A nanobody against a DUF995 domain-containing protein from Litoreibacter

The target, possibly a single domain of this protein, had the sequence: MRVFVASLIAMSVLATGASADGFKRIMTEAEYLSIVAGKNYCNETGCWKARKNGRMTGKFGKAKFKAKWKWHKGFGCRSGTLGGKKVPDDCQLFEVSGKKLRVTRNQGRGKQVVYSHN

The starting design was a 120-residue nanobody: QVQLQESGGGLVQPGGSLRLSCAASGSIKDFIEIGWYRQAPGKQREQVATINRNGKLYYADSVKGRFTISRDNAKNTVYLQMNSLKPEDTAVYYCNALGLDKSSDPSRSWGQGTQVTVSS

This is the structural model for those sequences.
């Protein structure tokens, strides 16, 4: 009985946790720390890293990215500078698939950008 | 949103010169950086020269002393003066701008490219 219930719960989690394109939303700060923190995520514009202490660093072209992040109600929120210029604050929806991270701006209502780590 | 159009490419002999131009549809003073990349057949695209918002310049080691990047903010145009050209400079040259898009994300805009061929 407990084994069958556990199997049904696992199947239910798989059905609710997987999207059609294989990305799964990161829902909590603990998940964000486990999956994202410490990894160097890159695309054609540059690379960035979020650290467990709430700092972010990166480089886009020759411009240094410096920011802070915190988790808020299912979103990763950041504030900082790029090349010394303030970038607008934003709370972002995060999704993961293997080494890929999909970030959607404006609490999931804005532009999607995909990064990969090595 | 920003459109970039290159011009000034062509065929030139070794030791010759060319001047590339990149006209932008928006104000170039607002970019994080703008400049030139190149890609030779079978090679990865490489950064050649850029100028940032504060006027700081970057050159690849392979072009230092031979290439000069400049800009005209009033014309929203960036130039690459290429002197003492070598066969290894043969490539498609792309204008590129790094800025922020509507969502305030770093975003690159690319021109269509202009061919530079250095051959005798």
């Amino acid at each position: 009985m407990r084994v069958f219930v556990a199997s049904l719960i696992a199947m239910s989690v798989l059905a609710t946790g997987a999207s059609a394109d294989g990305f799964k939303r990161i829902m909590t700060e603990a998940e964000y720390l486990s999956i994202v923190a410490g990894k160097n995520y890159c695309n054609e514009t540059g690379c960035w890293k979020a650290r467990k202490n709430g700092r972010m660093t990166g480089k886009f072209g020759k411009a240094k990215f410096k920011a802070k992040w915190k988790w808020h109600k299912g979103f990763g929120c950041r504030s900082g500078t790029l090349g010394g210029k303030k970038v607008p604050d934003d709370c972002q929806l995060f999704e993961v698939s293997g080494k890929k991270l999909r970030v959607t701006r404006n609490q999931g209502r804005g532009k999607q950008v995909v990064y990969s780590h090595n | 949103q920003v459109q970039l159009q290159e011009s000034g490419g062509g065929l030139v002999q070794p030791g010759g010169s060319l001047r590339l131009s990149c006209a932008a549809s928006g104000s170039i003073k607002d970019f994080i950086e703008i400049g030139w990349y190149r890609q030779a057949p079978g090679k990865q695209r490489e950064q050649v020269a850029t100028i940032n918002r504060n006027g700081k310049l970057y050159y690849a080691d392979s072009v230092k002393g031979r290439f000069t990047i400049s800009r005209d903010n009033a014309k929203n145009t960036v130039y690459l003066q290429m002197n003492s050209l070598k066969p290894e400079d043969t490539a498609v040259y792309y204008c590129n701008a790094l800025g922020l898009d509507k969502s305030s994300d770093p975003s690159r805009s690319w021109g269509q490219g202009t061919q530079v061929t250095v051959s005798s």

All structures and binding outcomes here were predicted by computation, and none was measured in an assay. Residues are numbered sequentially along each chain, without an antibody scheme.

The binder sat against target strands and loops rich in lysine and arginine. In CDR1, I32 lay against target L82 and E33 hydrogen-bonded to the target K62 backbone. In CDR2, Y58 rested on target K62. In CDR3, L98 and P106 covered target F60, while D101 and D105 formed salt bridges with target K111 and R105, respectively. Every swap below was made in the binder.

1. The first trial swapped D to N at position 105, the CDR3 residue paired with target R105. Predicted affinity decreased, and the starting design was kept. The variant could not be placed reliably. Asparagine has nearly the shape of aspartate, so the missing negative charge was the likely cause.

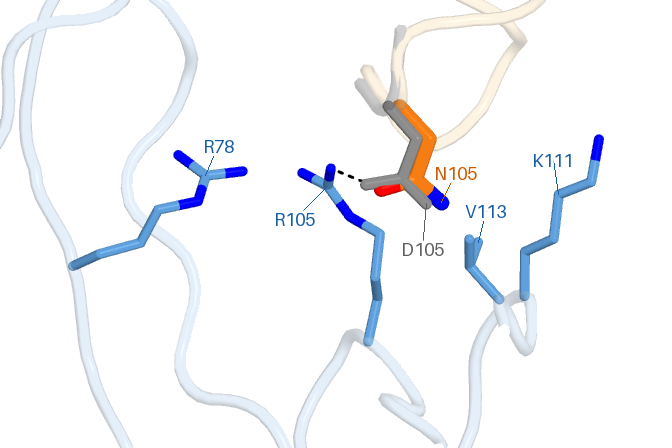
D to N at position 105 near target R105 and K111, with the old side chain gray, the new one orange and target residues blue. Throughout, dashed lines are the polar contacts of just the one model drawn; some don't hold up in repeat predictions, and the text doesn't count them.

2. R to Y at position 53 replaced a CDR2 arginine lying near the like charge of target K85. Predicted affinity was essentially unchanged, and the swap was not kept. Tyrosine settled against K85 and removed the charge conflict, without evident benefit in this setting.

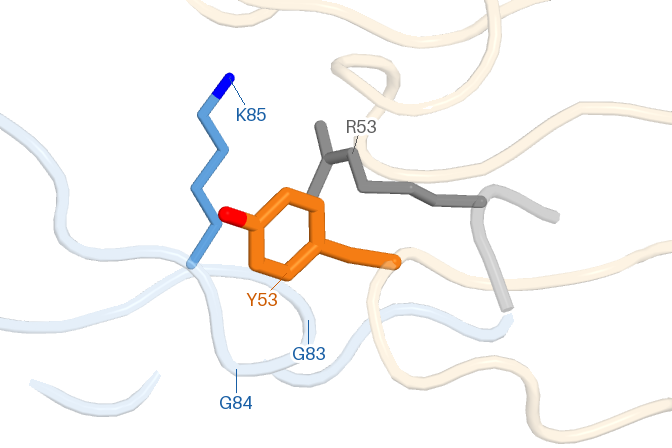
R to Y at position 53, beside target G83, G84 and K85.

3. Two CDR3 swaps came together: S to V at position 104, which rested on target P88, and S to D at position 107, which grazed target T45 and K111. The pair was computed to be unfavorable. No dependable binding arrangement emerged, and neither swap could be blamed alone.

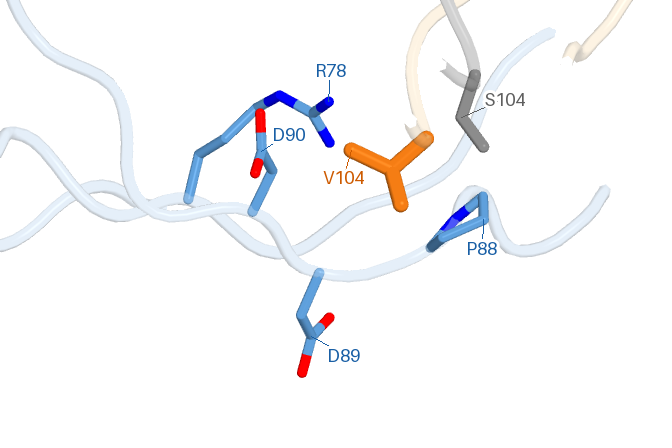
S to V at position 104, near target R78 and P88.

4. S to G at position 104 removed the side chain resting on target P88. Predicted affinity increased, making this the best design so far. Glycine only brushed the target, but binder I32 and L100 gained contact with target K85, and binder D105 added a salt bridge to target K111. The extra room or backbone freedom probably let the loop seat better.

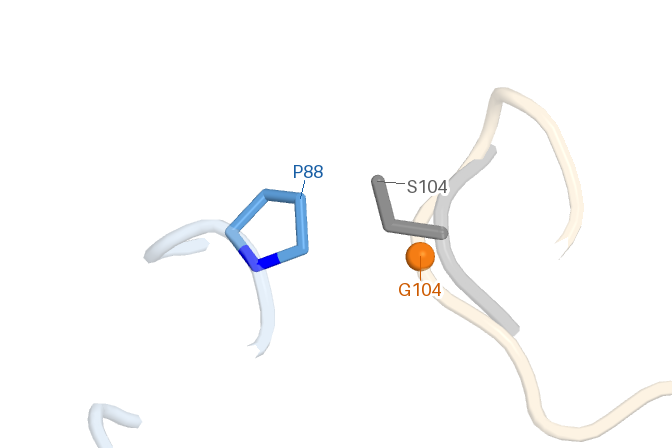
S to G at position 104, beside target P88.

5. L to E at position 100 replaced a CDR3 leucine lying against target K85 and V87. The swap was expected to reduce affinity greatly, and the binder's placement became uncertain. Despite the nearby lysine, this spot apparently needed nonpolar contact with valine and the lysine's hydrocarbon stem.

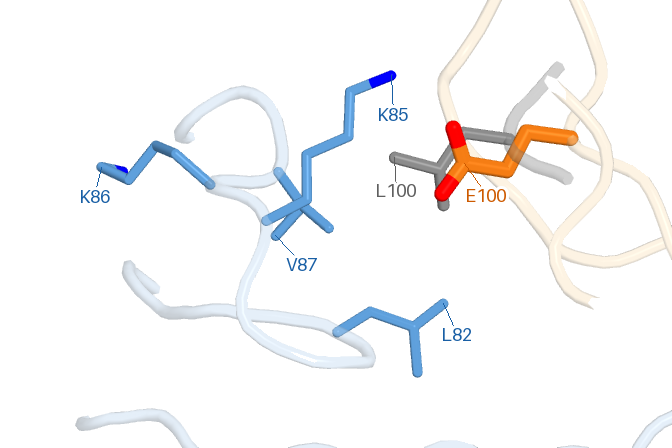
L to E at position 100, near target K85 and V87.

6. This trial combined D to Y at position 30, L to D at position 100 and P to Y at position 106. The backbone of D30 had hydrogen-bonded to target K85, L100 had touched target K85 and V87, and P106 had covered target F60 and L82. Predicted affinity decreased sharply, with no trustworthy pose. An acid at 100 echoed trial 5, though the other swaps may have contributed.

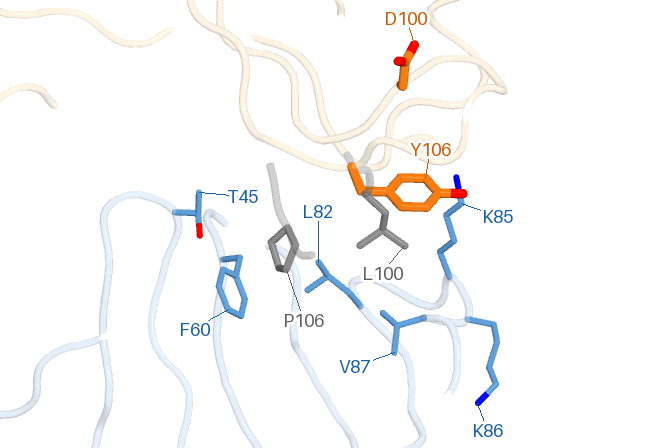
P to Y at position 106 and L to D at position 100, overlaid on the earlier design's pose near target F60, L82 and V87.

7. D to A at position 101 took away a CDR3 acid paired with target K111. It was computed to be unfavorable. Alanine made no lasting contact, and binder D105 also lost its bridge to K111, suggesting that D101 helped organize this charged cluster.

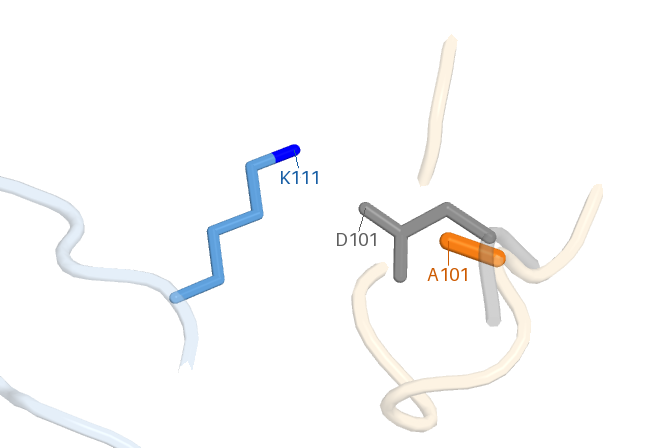
D to A at position 101, beside target K111.

8. In CDR1, D to N at position 30 accompanied E to F at position 33. The old residues had hydrogen-bonded to target K85 and the target K62 backbone, respectively. Predicted affinity decreased. N30 only skimmed K85, and F33 leaned on target G61. Lost hydrogen bonds or lost negative charge could explain the result.

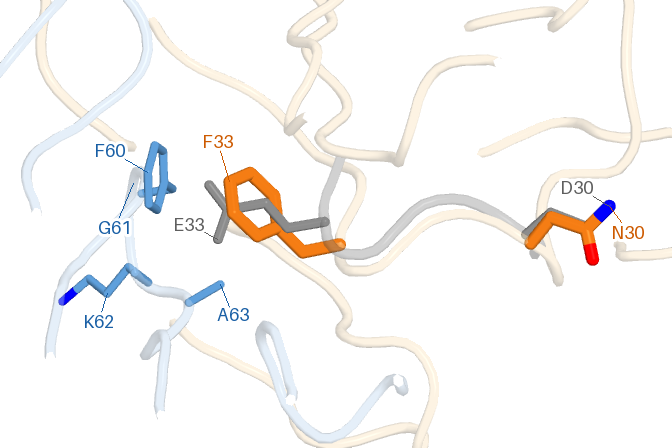
E to F at position 33 and D to N at position 30, with target F60 through A63.

9. R to K at position 108 changed a CDR3 residue in faint contact with target T45, F60 and G61. The swap was expected to enhance affinity greatly and gave the best design so far. Lysine nestled against T45, and binder E33 gained contact with target K62. Shedding arginine's bulky tip may have helped, but these modest changes hardly explained so large an effect.

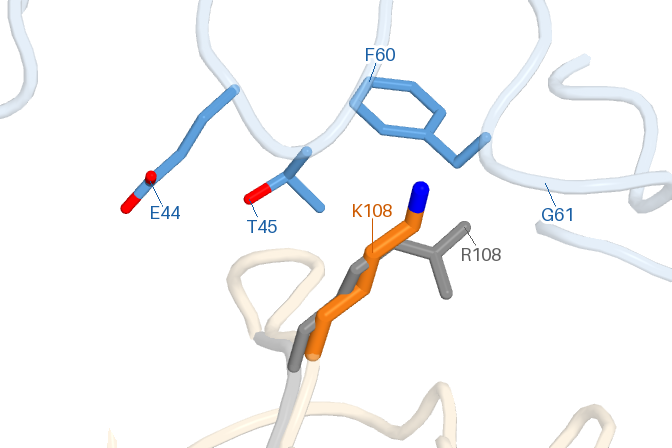
R to K at position 108, near target E44, T45 and F60.

10. The swaps were F to L at position 31, N to V at position 52 and S to F at position 107. F31 and N52 had made no persistent contact, and S107 had grazed target T45. The set was computed to be favorable and was carried forward. V52 in CDR2 now met target K62 and A63, and binder T50 reached K62, while L31 and F107 remained peripheral. This added packing was a plausible cause, though no swap was isolated.

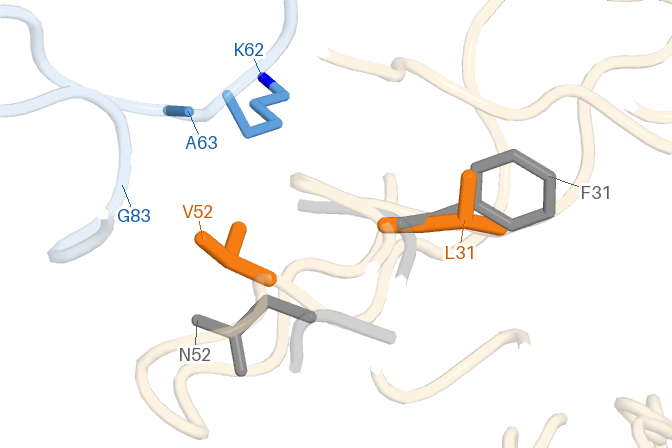
N to V at position 52 and F to L at position 31, with target K62, A63 and G83.

11. R to Y at position 53 was paired with K to S at position 108. R53 had lain against the like-charged target K85, while K108 had touched target T45 and hydrogen-bonded to the target E44 backbone. Predicted affinity increased, and this became the best design so far. Y53 spread over target G84 and K85, and S108 scarcely reached T45. Shedding positive charge may have suited this basic surface, but tyrosine alone had made no clear difference in trial 2, so the credit remained shared.

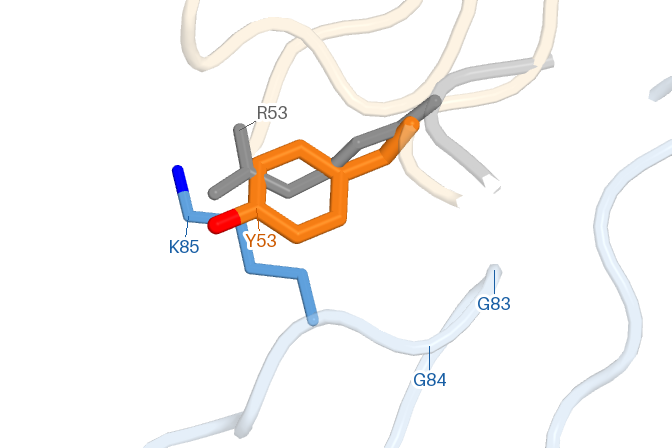
R to Y at position 53, alongside target G84 and K85.

12. Y to F at position 53, on target G84 and K85, came with G to L at position 104, which had brushed target R78 and P88. The pair was computed to be strongly unfavorable. F53 kept the ring's contacts, while L104 pressed on P88 and binder L100 lost target V87. Bulk at 104 was the likelier cause, though the missing hydroxyl could have mattered.

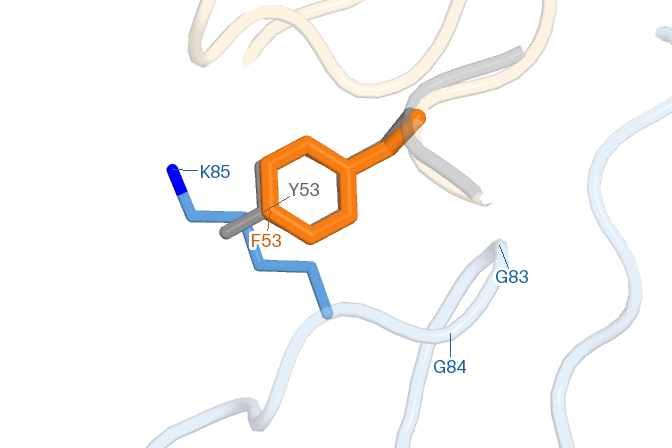
Y to F at position 53, beside target G84 and K85.

13. G to N at position 104 alone altered the light contact with target R78 and P88. Predicted affinity decreased steeply. N104 lay against P88, and the backbone at 103 and 104 hydrogen-bonded to target R105, but binder L100 again lost target V87. A side chain here apparently disturbed the loop more than new bonds could repay.

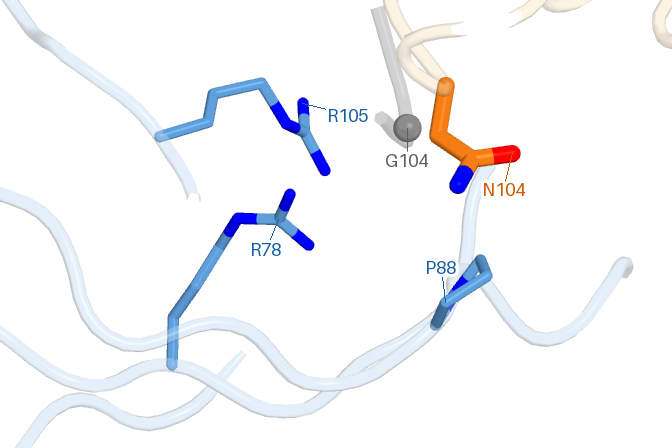
G to N at position 104, among target R78, P88 and R105.

14. Starting residues returned through V to N at position 52, Y to R at position 53 and G to S at position 104. V52 had touched target K62, A63 and G83, Y53 had covered target G84 and K85, and G104 had skimmed target R78 and P88. The combination was expected to reduce affinity greatly. The binder shifted, N52 disengaged and R53 kept only faint contact. Weaker CDR2 packing and a side chain at 104 could both have contributed.

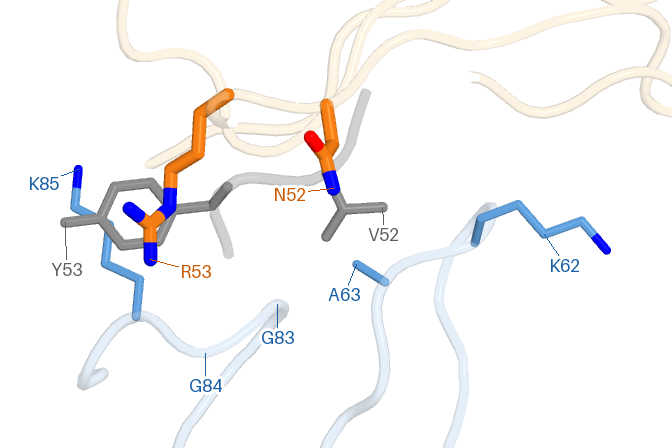
Y to R at position 53 and V to N at position 52, near target K62, G83 and K85.

15. This trial made E to T at position 33, V to N at position 52 and S to K at position 108. E33 had hydrogen-bonded to the backbone of target K62 and A63, V52 had rested on those residues, and S108 had grazed target T45. Predicted affinity decreased. T33 and N52 made no stable contact, and binder N54 lost target G83. K108 regained its bond to target E44, which apparently could not compensate.

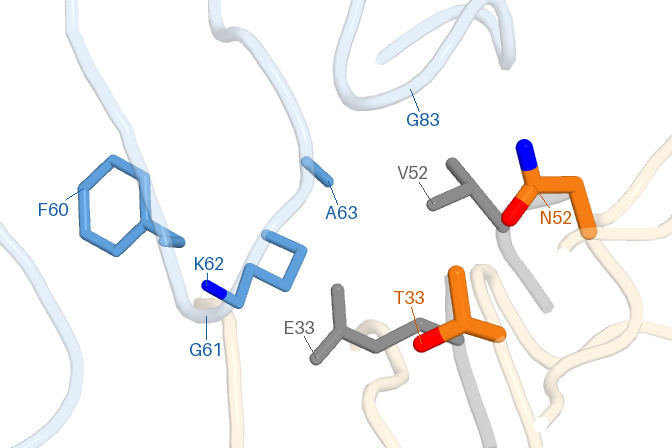
E to T at position 33 and V to N at position 52, near target K62, A63 and G83.

16. Y to T at position 58 and L to W at position 98 changed residues lying on target K62 and F60, respectively. Together they were computed to be highly unfavorable, and no credible pose resulted. Threonine may have been too short, tryptophan too large, or both.

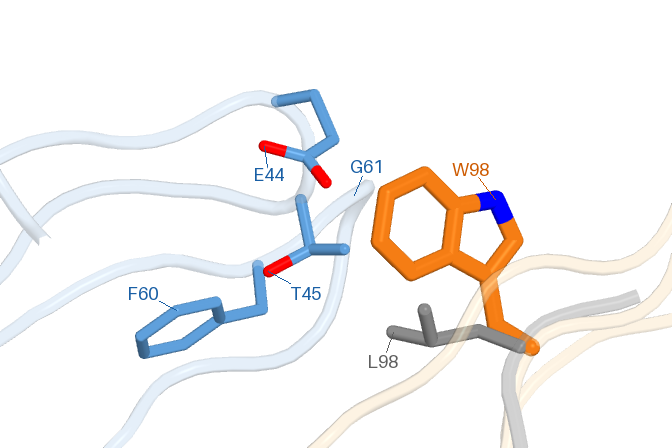
L to W at position 98, near target T45 and F60.

17. I to K at position 32 replaced a CDR1 residue nestled against target L82 and K85. Predicted affinity decreased markedly, and the binder found no well-defined position. Lysine probably spoiled a nonpolar contact while bringing like charge toward K85.

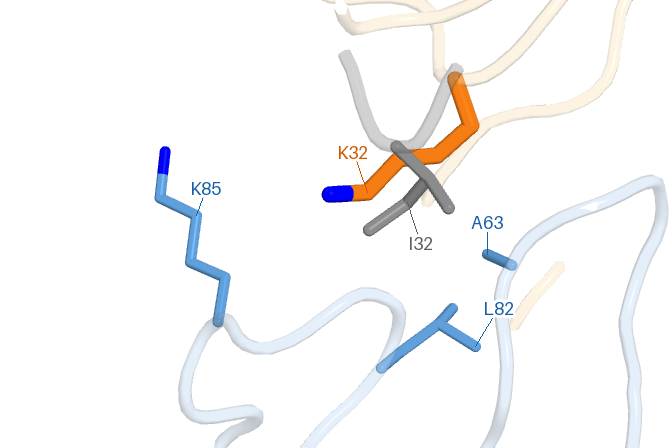
I to K at position 32, beside target L82 and K85.

18. Y to W at position 58, on target K62, was joined by K to V at position 102, which had brushed target P88. The pair was expected to reduce affinity substantially. W58 stayed on K62, but binder E33 and T50 lost their packing there, and V102 made no regular contact. The larger ring may have displaced the lysine, though its effect was not isolated.

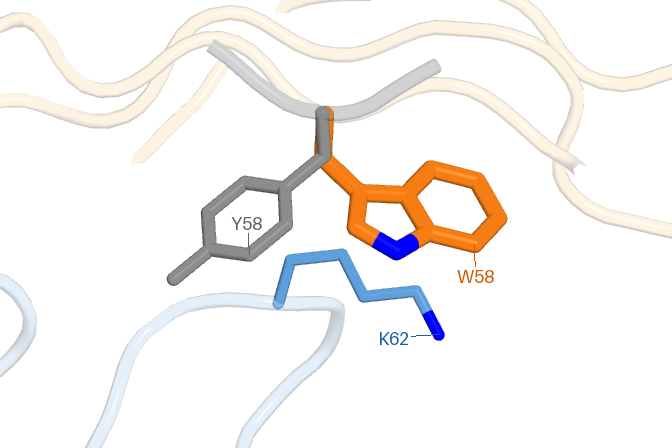
Y to W at position 58, beside target K62.

19. Y to H at position 53, on target G84 and K85, came with S to T at position 103, whose backbone hydrogen-bonded to target R78. The result was computed to be unfavorable. T103 kept that bond, while H53 retained K85 but lost G84. The smaller ring or threonine's branching could have been responsible.

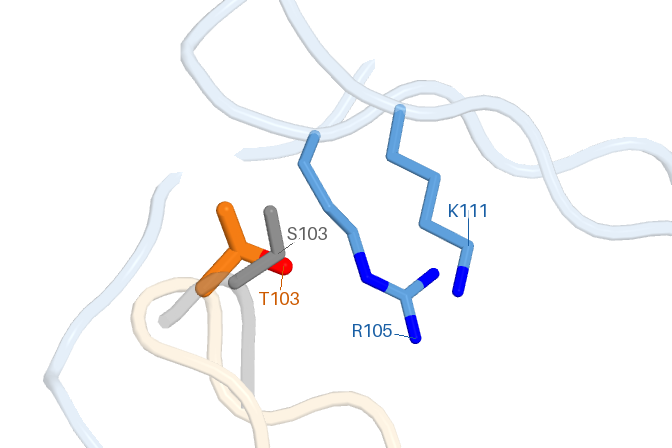
S to T at position 103, near target R105 and K111.

The best design overall came from trial 11. It carried L31, V52, Y53, G104, F107 and S108, had a confidently modelled interface, and showed a large increase in predicted affinity over the start.

Its sequence was: QVQLQESGGGLVQPGGSLRLSCAASGSIKDLIEIGWYRQAPGKQREQVATIVYNGKLYYADSVKGRFTISRDNAKNTVYLQMNSLKPEDTAVYYCNALGLDKSGDPFSSWGQGTQVTVSS

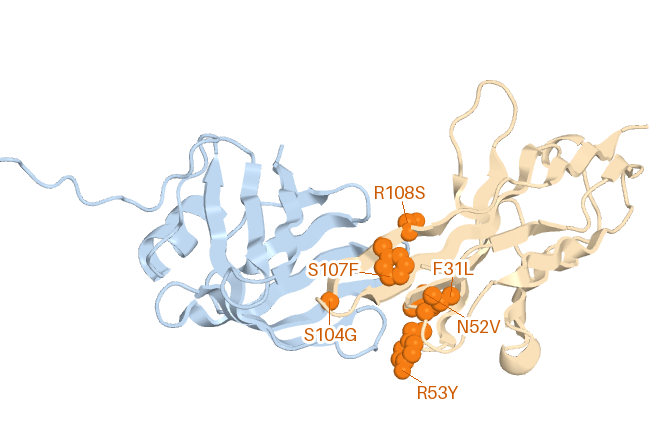
The final complex, with the target pale blue, the binder pale orange and side chains differing from the start as orange spheres.

For this target, the predictions favored binder acids at 101 and 105 facing target K111 and R105, nonpolar I32 and L100 against target L82 and V87, and glycine at 104 beside target P88. Combined swaps gave less direct support for E33, V52 and Y58 around target K62, Y53 over target G84 and K85, and L98 and P106 on target F60. At 108, lysine was preferred to arginine, and serine served alongside Y53. The predictions argued against neutralizing the CDR3 acids, adding a side chain at 104, or placing charge at 32 or 100, even a charge complementary to a nearby target lysine.